# Reshaping a nanobody against a Microbacteriaceae PH domain-containing protein

The nanobody covered a largely helical surface on a PH domain-containing protein from Microbacteriaceae, where charged side chains surrounded methionines and small glycines and alanines. No binder described here was made or assayed; all structures and binding effects were computed.

Target sequence: MKNTDEINEWLSELKSERKSLVTKQMVLGNTGAMGALTWVLDTKADDEAVRLKINELEVKRNESMADEMAGVGYGAMIEALKWVLRPQ

Starting nanobody: QVQLQESGGGLVQAGGSLRLSCAASGSIRRIWNAGWYRQAPGKQRELVAAITDTGITKYANSVKGRFTISRDNAANTVYLQMNSLKPEDTAVYYCNVIVRLRRGLFASYWGQGTQVTVSS

Co-folded model of the target and the binder:
């Protein structure tokens, strides 16, 4: 898993980039990524907790496939959590 | 800086078939989600079919068994095979793709629309 310093570094980048986002879809994706990373830090999630959260989000994604905005939000959260699981 | 090119629409008799294509070009790594939507005059845009990056599909009830969505990831292209067409399928069809541009940056793009007209 990525460590706290790596997660906080990306969170800082996401916060900086947010000001330049031009569509609500991009802002929602940015919010989703930040929310997923913040959840990892706040809950001190281990590898298993992150895998379970990804599975939960994939179910919700599949249930909301008609909703473009939901697709963007779940996509950003799931991809951020997958990044957390990758080795350093 | 993603552009979508839709093709394959046109006029067809009831019972006929059409295949829509939506090719994505530009600064794109991978299509996350893709879908086909349609809008008839005076109606709201509605989902016809959607597909995820893992191949999970969803269809509107009115098209199940007749339409098939598929994707070619190497070509960044999404297809809609439309069989057993009915006059009520007449609409402008729009491709939508949700893409990852870079980590933490997702974007949604819509095609220009292609007319499908099914004559009775």
């Amino acid at each position: 898993m990525k460590n706290t310093d790596e997660i906080n570094e990306w969170l800082s980048e996401l916060k900086s980039e947010r000001k330049s986002l031009v569509t609500k879809q991009m802002v929602l994706g940015n919010t989703g990524a930040m929310g997923a990373l913040t959840w990892v830090l706040d809950t001190k999630a281990d590898d298993e907790a992150v895998r379970l959260k990804i599975n939960e989000l994939e179910v919700k994604r599949n249930e909301s496939m008609a909703d473009e905005m939901a697709g963007v939000g779940y996509g950003a959260m799931i991809e951020a959590l997958k990044w957390v699981l990758r080795p350093q | 800086q993603v552009q979508l090119q839709e093709s394959g629409g046109g006029l067809v008799q009831a019972g006929g078939s059409l295949r829509l294509s939506c090719a994505a070009s530009g600064s794109i790594r991978r299509i996350w989600n893709a879908g086909w939507y349609r809008q008839a005059p005076g109606k709201q845009r509605e989902l016809v079919a959607a597909i995820t990056d893992t191949g999970i599909t969803k269809y509107a009830n009115s098209v199940k068994g007749r339409f098939t969505i598929s994707r070619d990831n190497a070509a960044n292209t999404v297809y809609l095979q439309m069989n057993s067409l009915k006059p009520e399928d007449t609409a402008v069809y729009y491709c939508n793709v949700i893409v990852r541009l870079r980590r933490g940056l997702f974007a949604s793009y819509w095609g220009q629309g292609t007319q499908v007209t099914v004559s009775s």

Numbering runs sequentially along each chain, without an antibody scheme. Each candidate was built from the best design so far and compared with it.

## W32→N + I56→V + F106→W

In CDR1, W32 lay against target R61, G75, I78 and E79 and hydrogen-bonded to R61 and G71. I56 in CDR2 touched target N62, and F106 in CDR3 covered target G75, A76 and E79.

The combination was predicted to be beneficial and was carried forward. N32 hydrogen-bonded to R61, V56 still met N62, and W106 added contact with target G29 and a hydrogen bond to E79. Small target residues leave room for a broad ring, which may have helped, although no replacement was tried alone.

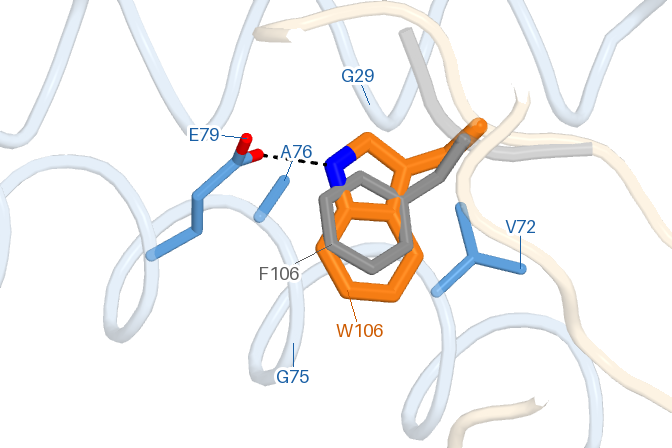
F106→W near target G29, G75, A76 and E79, with the old side chain gray, the new one orange and target residues blue. These views use one predicted model apiece and draw its polar contacts as dashes; the text goes by what most predictions agree on, which may be fewer bonds.

## I98→T + R100→N + R103→I

Within CDR3, I98 rested on target E68, G71 and V72. R100 formed a salt bridge with target E79, while R103 paired with target E13 and leaned on W10.

This candidate was expected to be a much weaker binder. T98 retained only V72, N100 hydrogen-bonded to E79, and I103 met W10, E79 and target W83. Reduced packing at 98 and the loss of both original salt bridges were plausible costs.

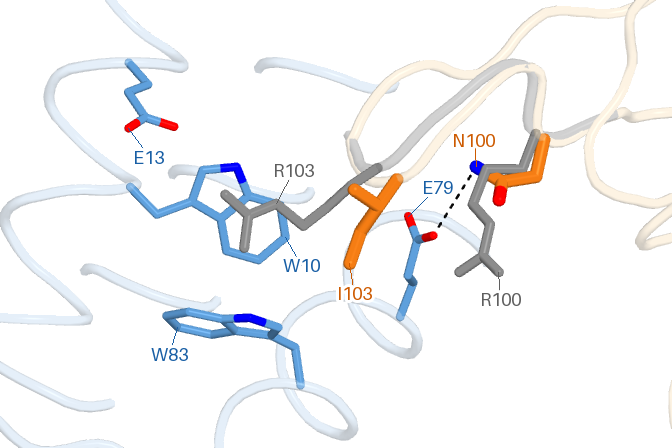
R103→I and R100→N beside target W10, E13, E79 and W83.

## R103→L + G104→M

R103 engaged target W10 and E13, and the backbone of its neighbor G104 hydrogen-bonded to target E79.

The pair was predicted to be severely damaging, and no reliable binding arrangement emerged. Leucine cannot form a salt bridge, and methionine may have crowded a spot suited to glycine.

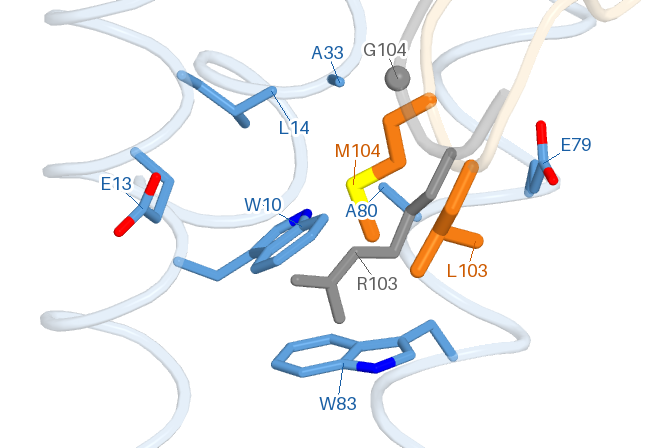
G104→M and R103→L near target W10, E13, L14 and E79.

## T57→I + K58→I + R100→H

In CDR2, T57 grazed target M65 and K58 lay against it. R100 was paired with target E79.

These replacements were predicted to be neutral and were not kept. I57 made no consistent contact, I58 still met M65, and H100 touched E79 without a salt bridge. This suggested that neither positive charge was essential.

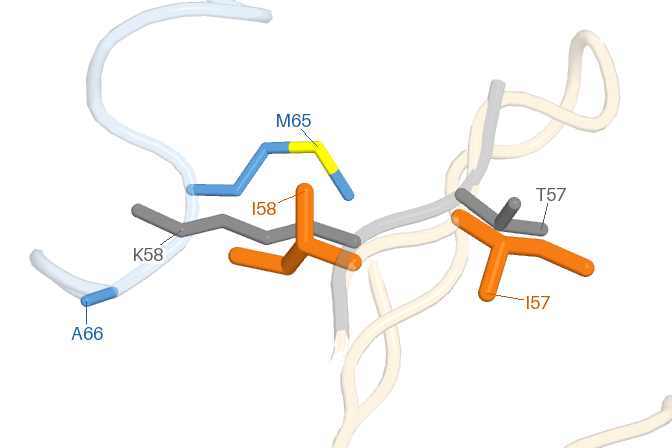
K58→I and T57→I beside target M65 and A66.

## N32→D + G104→L

N32 hydrogen-bonded to target R61, and the G104 backbone to target E79.

Together, the replacements were expected to reduce affinity sharply. The complex could not be modelled with confidence. Bulk at 104 was again a suspect, but the new negative charge at 32 could also have contributed.

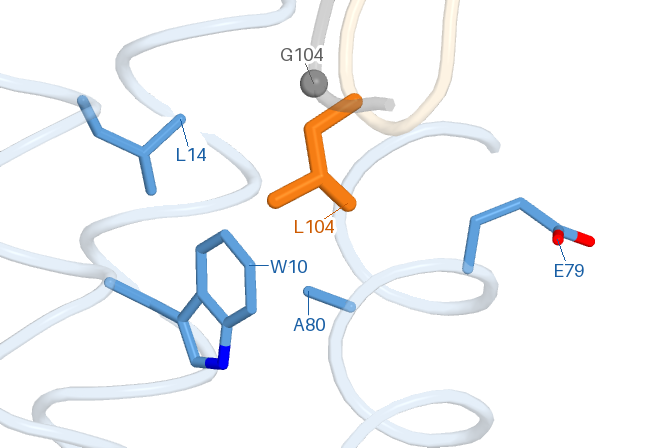
G104→L among target W10, L14, E79 and A80.

## I51→R

I51 in CDR2 only brushed target M65.

Arginine here was predicted to be advantageous, and this candidate became the best design so far. R51 remained just as peripheral, while binder N32 lost its hydrogen bond to target R61 and binder W106 lost contact with target G29. The contacts did not explain the gain.

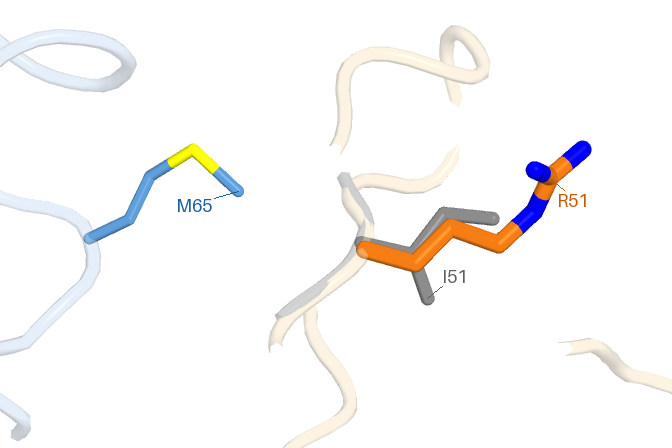
I51→R near target M65.

## V56→L

V56 sat against target N62.

The leucine candidate was expected to be a weaker binder. L56 touched the same asparagine and gained no new partner. A longer side chain that branches farther from the backbone may have fitted this polar spot less well.

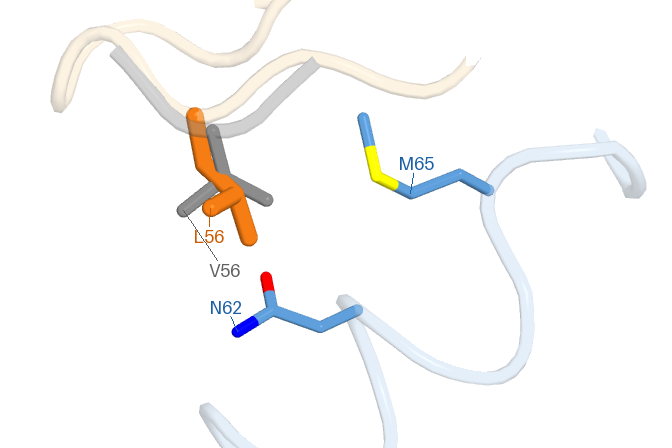
V56→L beside target N62 and M65.

## N32→W + V56→G + W106→F

N32 now scarcely reached target R61, V56 touched target N62, and W106 covered target G75, A76 and E79.

Restoring both original aromatics while removing the side chain at 56 was predicted to be strongly deleterious. W32 regained target R61, G75 and I78, and F106 kept the same partners, but G56 only skimmed N62 and target M65. Lost packing at 56 or the smaller ring at 106 may have outweighed the restored contacts.

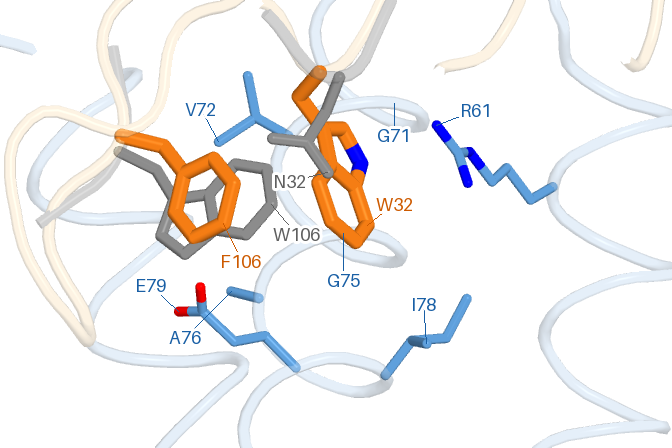
W106→F and N32→W near target R61, G75, A76, I78 and E79.

## T52→V + K58→R

T52 in CDR2 lay against target R61 and M65, and K58 also met M65.

Both together were predicted to be tolerated, with no clear gain, and were left behind. V52 and R58 kept those partners, while binder W106 traded target G75 for G29 and A33. Valine preserves threonine's shape and arginine preserves lysine's charge, which probably limited the effect.

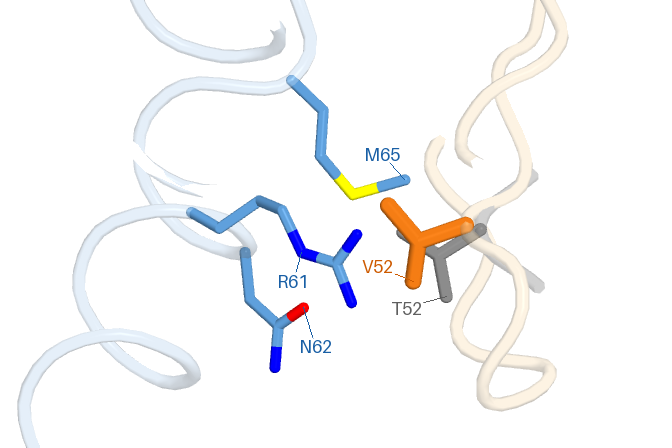
T52→V beside target R61, N62 and M65.

## L101→Y + L105→V

Both CDR3 leucines met target M26, L101 lightly and L105 more fully.

A large reduction in affinity was expected from this pair. Y101 stayed marginal, and V105 left M26, making only faint contact with target E17. Valine was probably too short to maintain the hydrophobic contact.

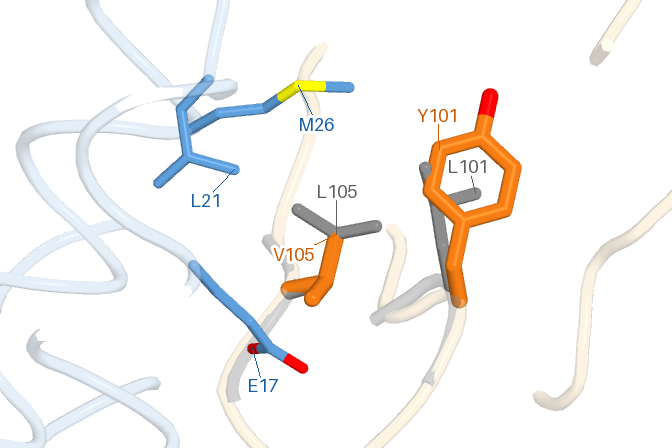
L105→V and L101→Y near target E17, L21 and M26.

## I98→V + G104→A

I98 spanned target E68, G71 and V72, while G104 lay at the fringe of target W10, L14 and N30.

These small replacements were predicted to be highly damaging. V98 held only V72, and A104 pressed against target E13, L14 and E17. Binder W106 lost target G75 and E79, and framework W110 lost its hydrogen bond to E68. Removing one methyl group and adding another apparently displaced CDR3.

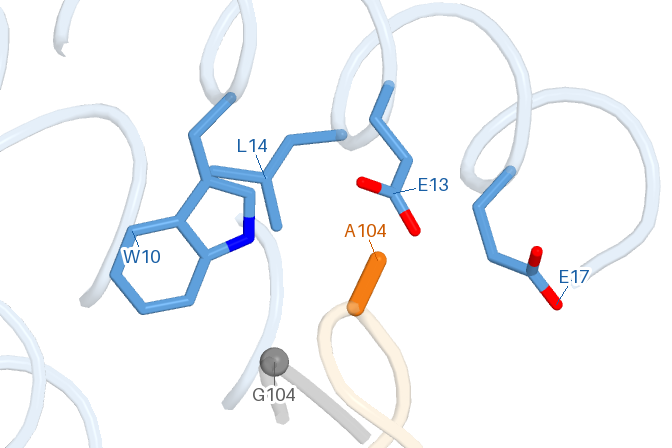
G104→A among target W10, E13, L14 and E17.

## L105→T

L105 rested on target M26.

Threonine was predicted to be deleterious. Like valine, it left M26 and only grazed target E17, and binder R102 lost its salt bridge to E17. This single replacement supported the inference that leucine's nonpolar reach mattered.

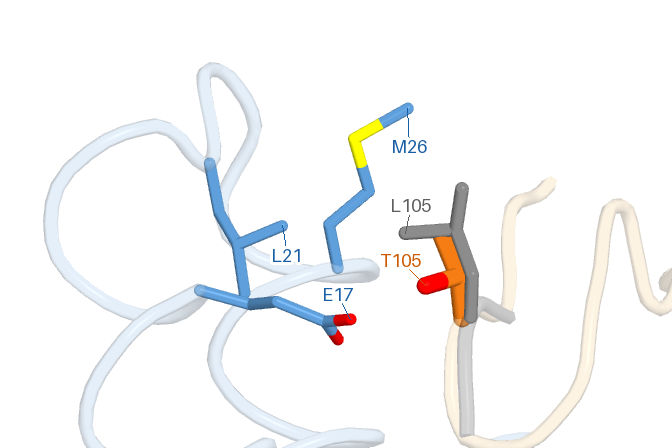
L105→T near target E17, L21 and M26.

## T57→Y + L105→F

T57 had only slight contact with target M65, and L105 lay against target M26.

The resulting candidate was expected to be a far weaker binder. Y57 remained peripheral, while F105 touched both M26 and target L21. Elsewhere, binder N33 lost its hydrogen bond to target R61 and binder A50 lost M65. Either ring may have shifted the fit.

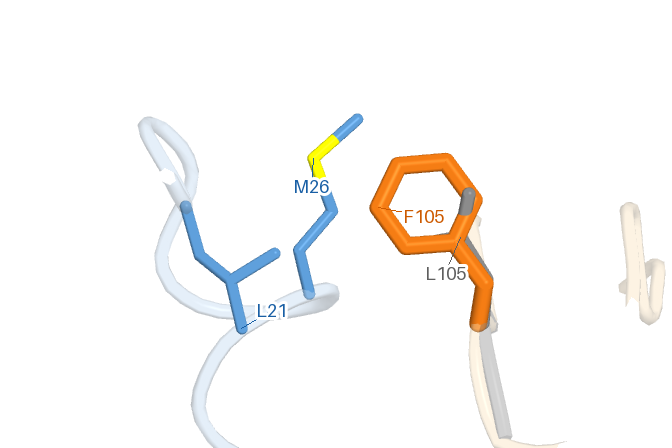
L105→F beside target L21 and M26.

## T52→N

T52 contacted target R61 and M65.

Asparagine was predicted to be neutral, so threonine stayed. N52 kept M65 and hydrogen-bonded to target N62, but gave up R61, as did binder N33. The gains and losses seemed to cancel.

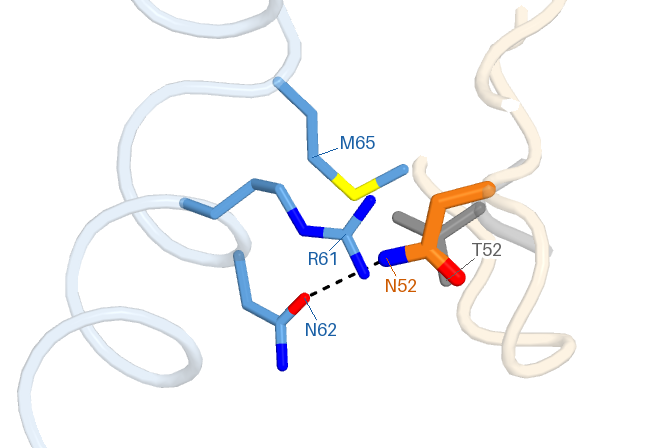
T52→N among target R61, N62 and M65.

## N96→E + I98→V

N96 in CDR3 just reached target E68, which I98 also touched along with target G71 and V72.

This combination was expected to reduce affinity greatly, and it yielded no dependable model of the complex. E96 may have been repelled by E68, compounding the shortening at 98.

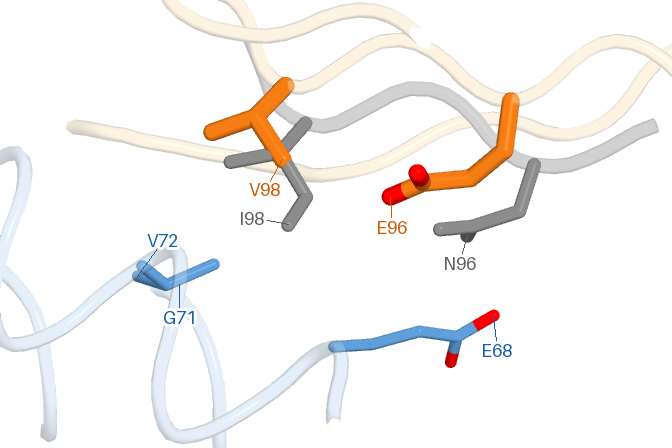
I98→V and N96→E near target E68, G71 and V72.

## T52→E

T52 sat between target R61 and M65.

Glutamate was predicted to be severely damaging, leaving the binder without a convincing placement. Although R61 offered an opposite charge, a longer, charged side chain beside M65 and the acidic binder D53 was probably hard to accommodate. Compact, uncharged valine and asparagine had been tolerated.

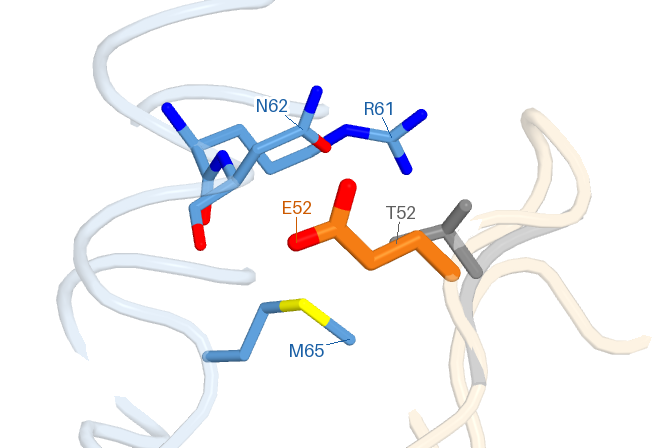
T52→E laid onto the earlier design's pose, near target R61, N62 and M65.

## N96→M + L101→T

N96 and L101 made only glancing contacts, with target E68 and M26 respectively.

The pair was predicted to be strongly deleterious. M96 settled against E68 and T101 had no stable partner, while binder I98 lost E68 and binder S108 lost target Q25. Methionine may have displaced its neighbors, or L101 may have helped shape the loop.

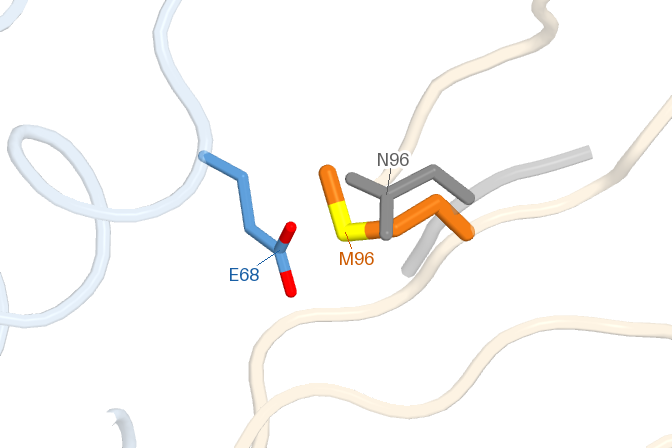
N96→M beside target E68.

## N33→Q + R100→I

N33 in CDR1 hydrogen-bonded to target R61, and R100 formed a salt bridge with target E79.

These replacements were expected to enhance affinity and were kept. Q33 hydrogen-bonded to the backbone of target M65, and I100 lay against E79. Binder R30 now paired with E79 and binder N32 regained R61, although binder R29 approached the like-charged target R86. Glutamine's extra reach and the substitute salt bridge may both have helped.

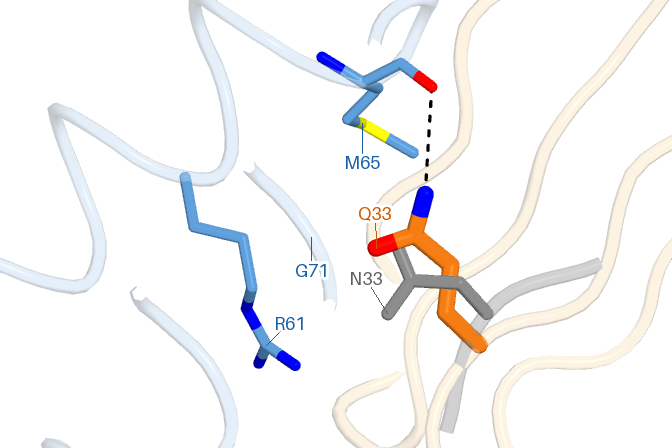
N33→Q near target R61, M65 and G71.

## The resulting design and what the target favored

The best design overall carried W32→N + N33→Q + I51→R + I56→V + R100→I + F106→W. It was expected to be a much stronger binder than the starting nanobody, and its interface was modelled with confidence.

Final nanobody: QVQLQESGGGLVQAGGSLRLSCAASGSIRRINQAGWYRQAPGKQRELVAARTDTGVTKYANSVKGRFTISRDNAANTVYLQMNSLKPEDTAVYYCNVIVILRRGLWASYWGQGTQVTVSS

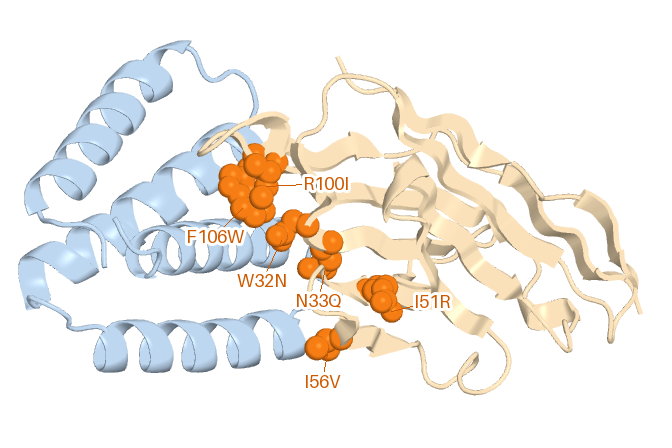
The final complex, with the target pale blue, the binder pale orange and side chains that differ from the start as orange spheres.

The predictions favored a closely fitted CDR3, with isoleucine at 98 against target E68, G71 and V72, leucine at 105 against target M26, and tryptophan at 106 over the small target residues G29, G75 and A76. Binder R102 and R103 answered target E17 and E13, while binder S108 and W110 hydrogen-bonded to E68. Target E79 did not need an arginine at 100, where isoleucine served alongside binder R30.

Around target R61, N62 and M65, the favored design used amides at 32 and 33, a compact uncharged residue at 52, a salt bridge from D53, and valine at 56. Position 58 accepted several side chains, and arginine at 51 was favored for reasons that remained unclear.

The clearest things to avoid, each predicted to be deleterious alone, were glutamate at 52, leucine at 56 and threonine at 105. Every candidate that shortened I98, gave G104 a side chain, or replaced N96, L101 or R103 also fared much worse, though always with other replacements present, so those warnings were less certain.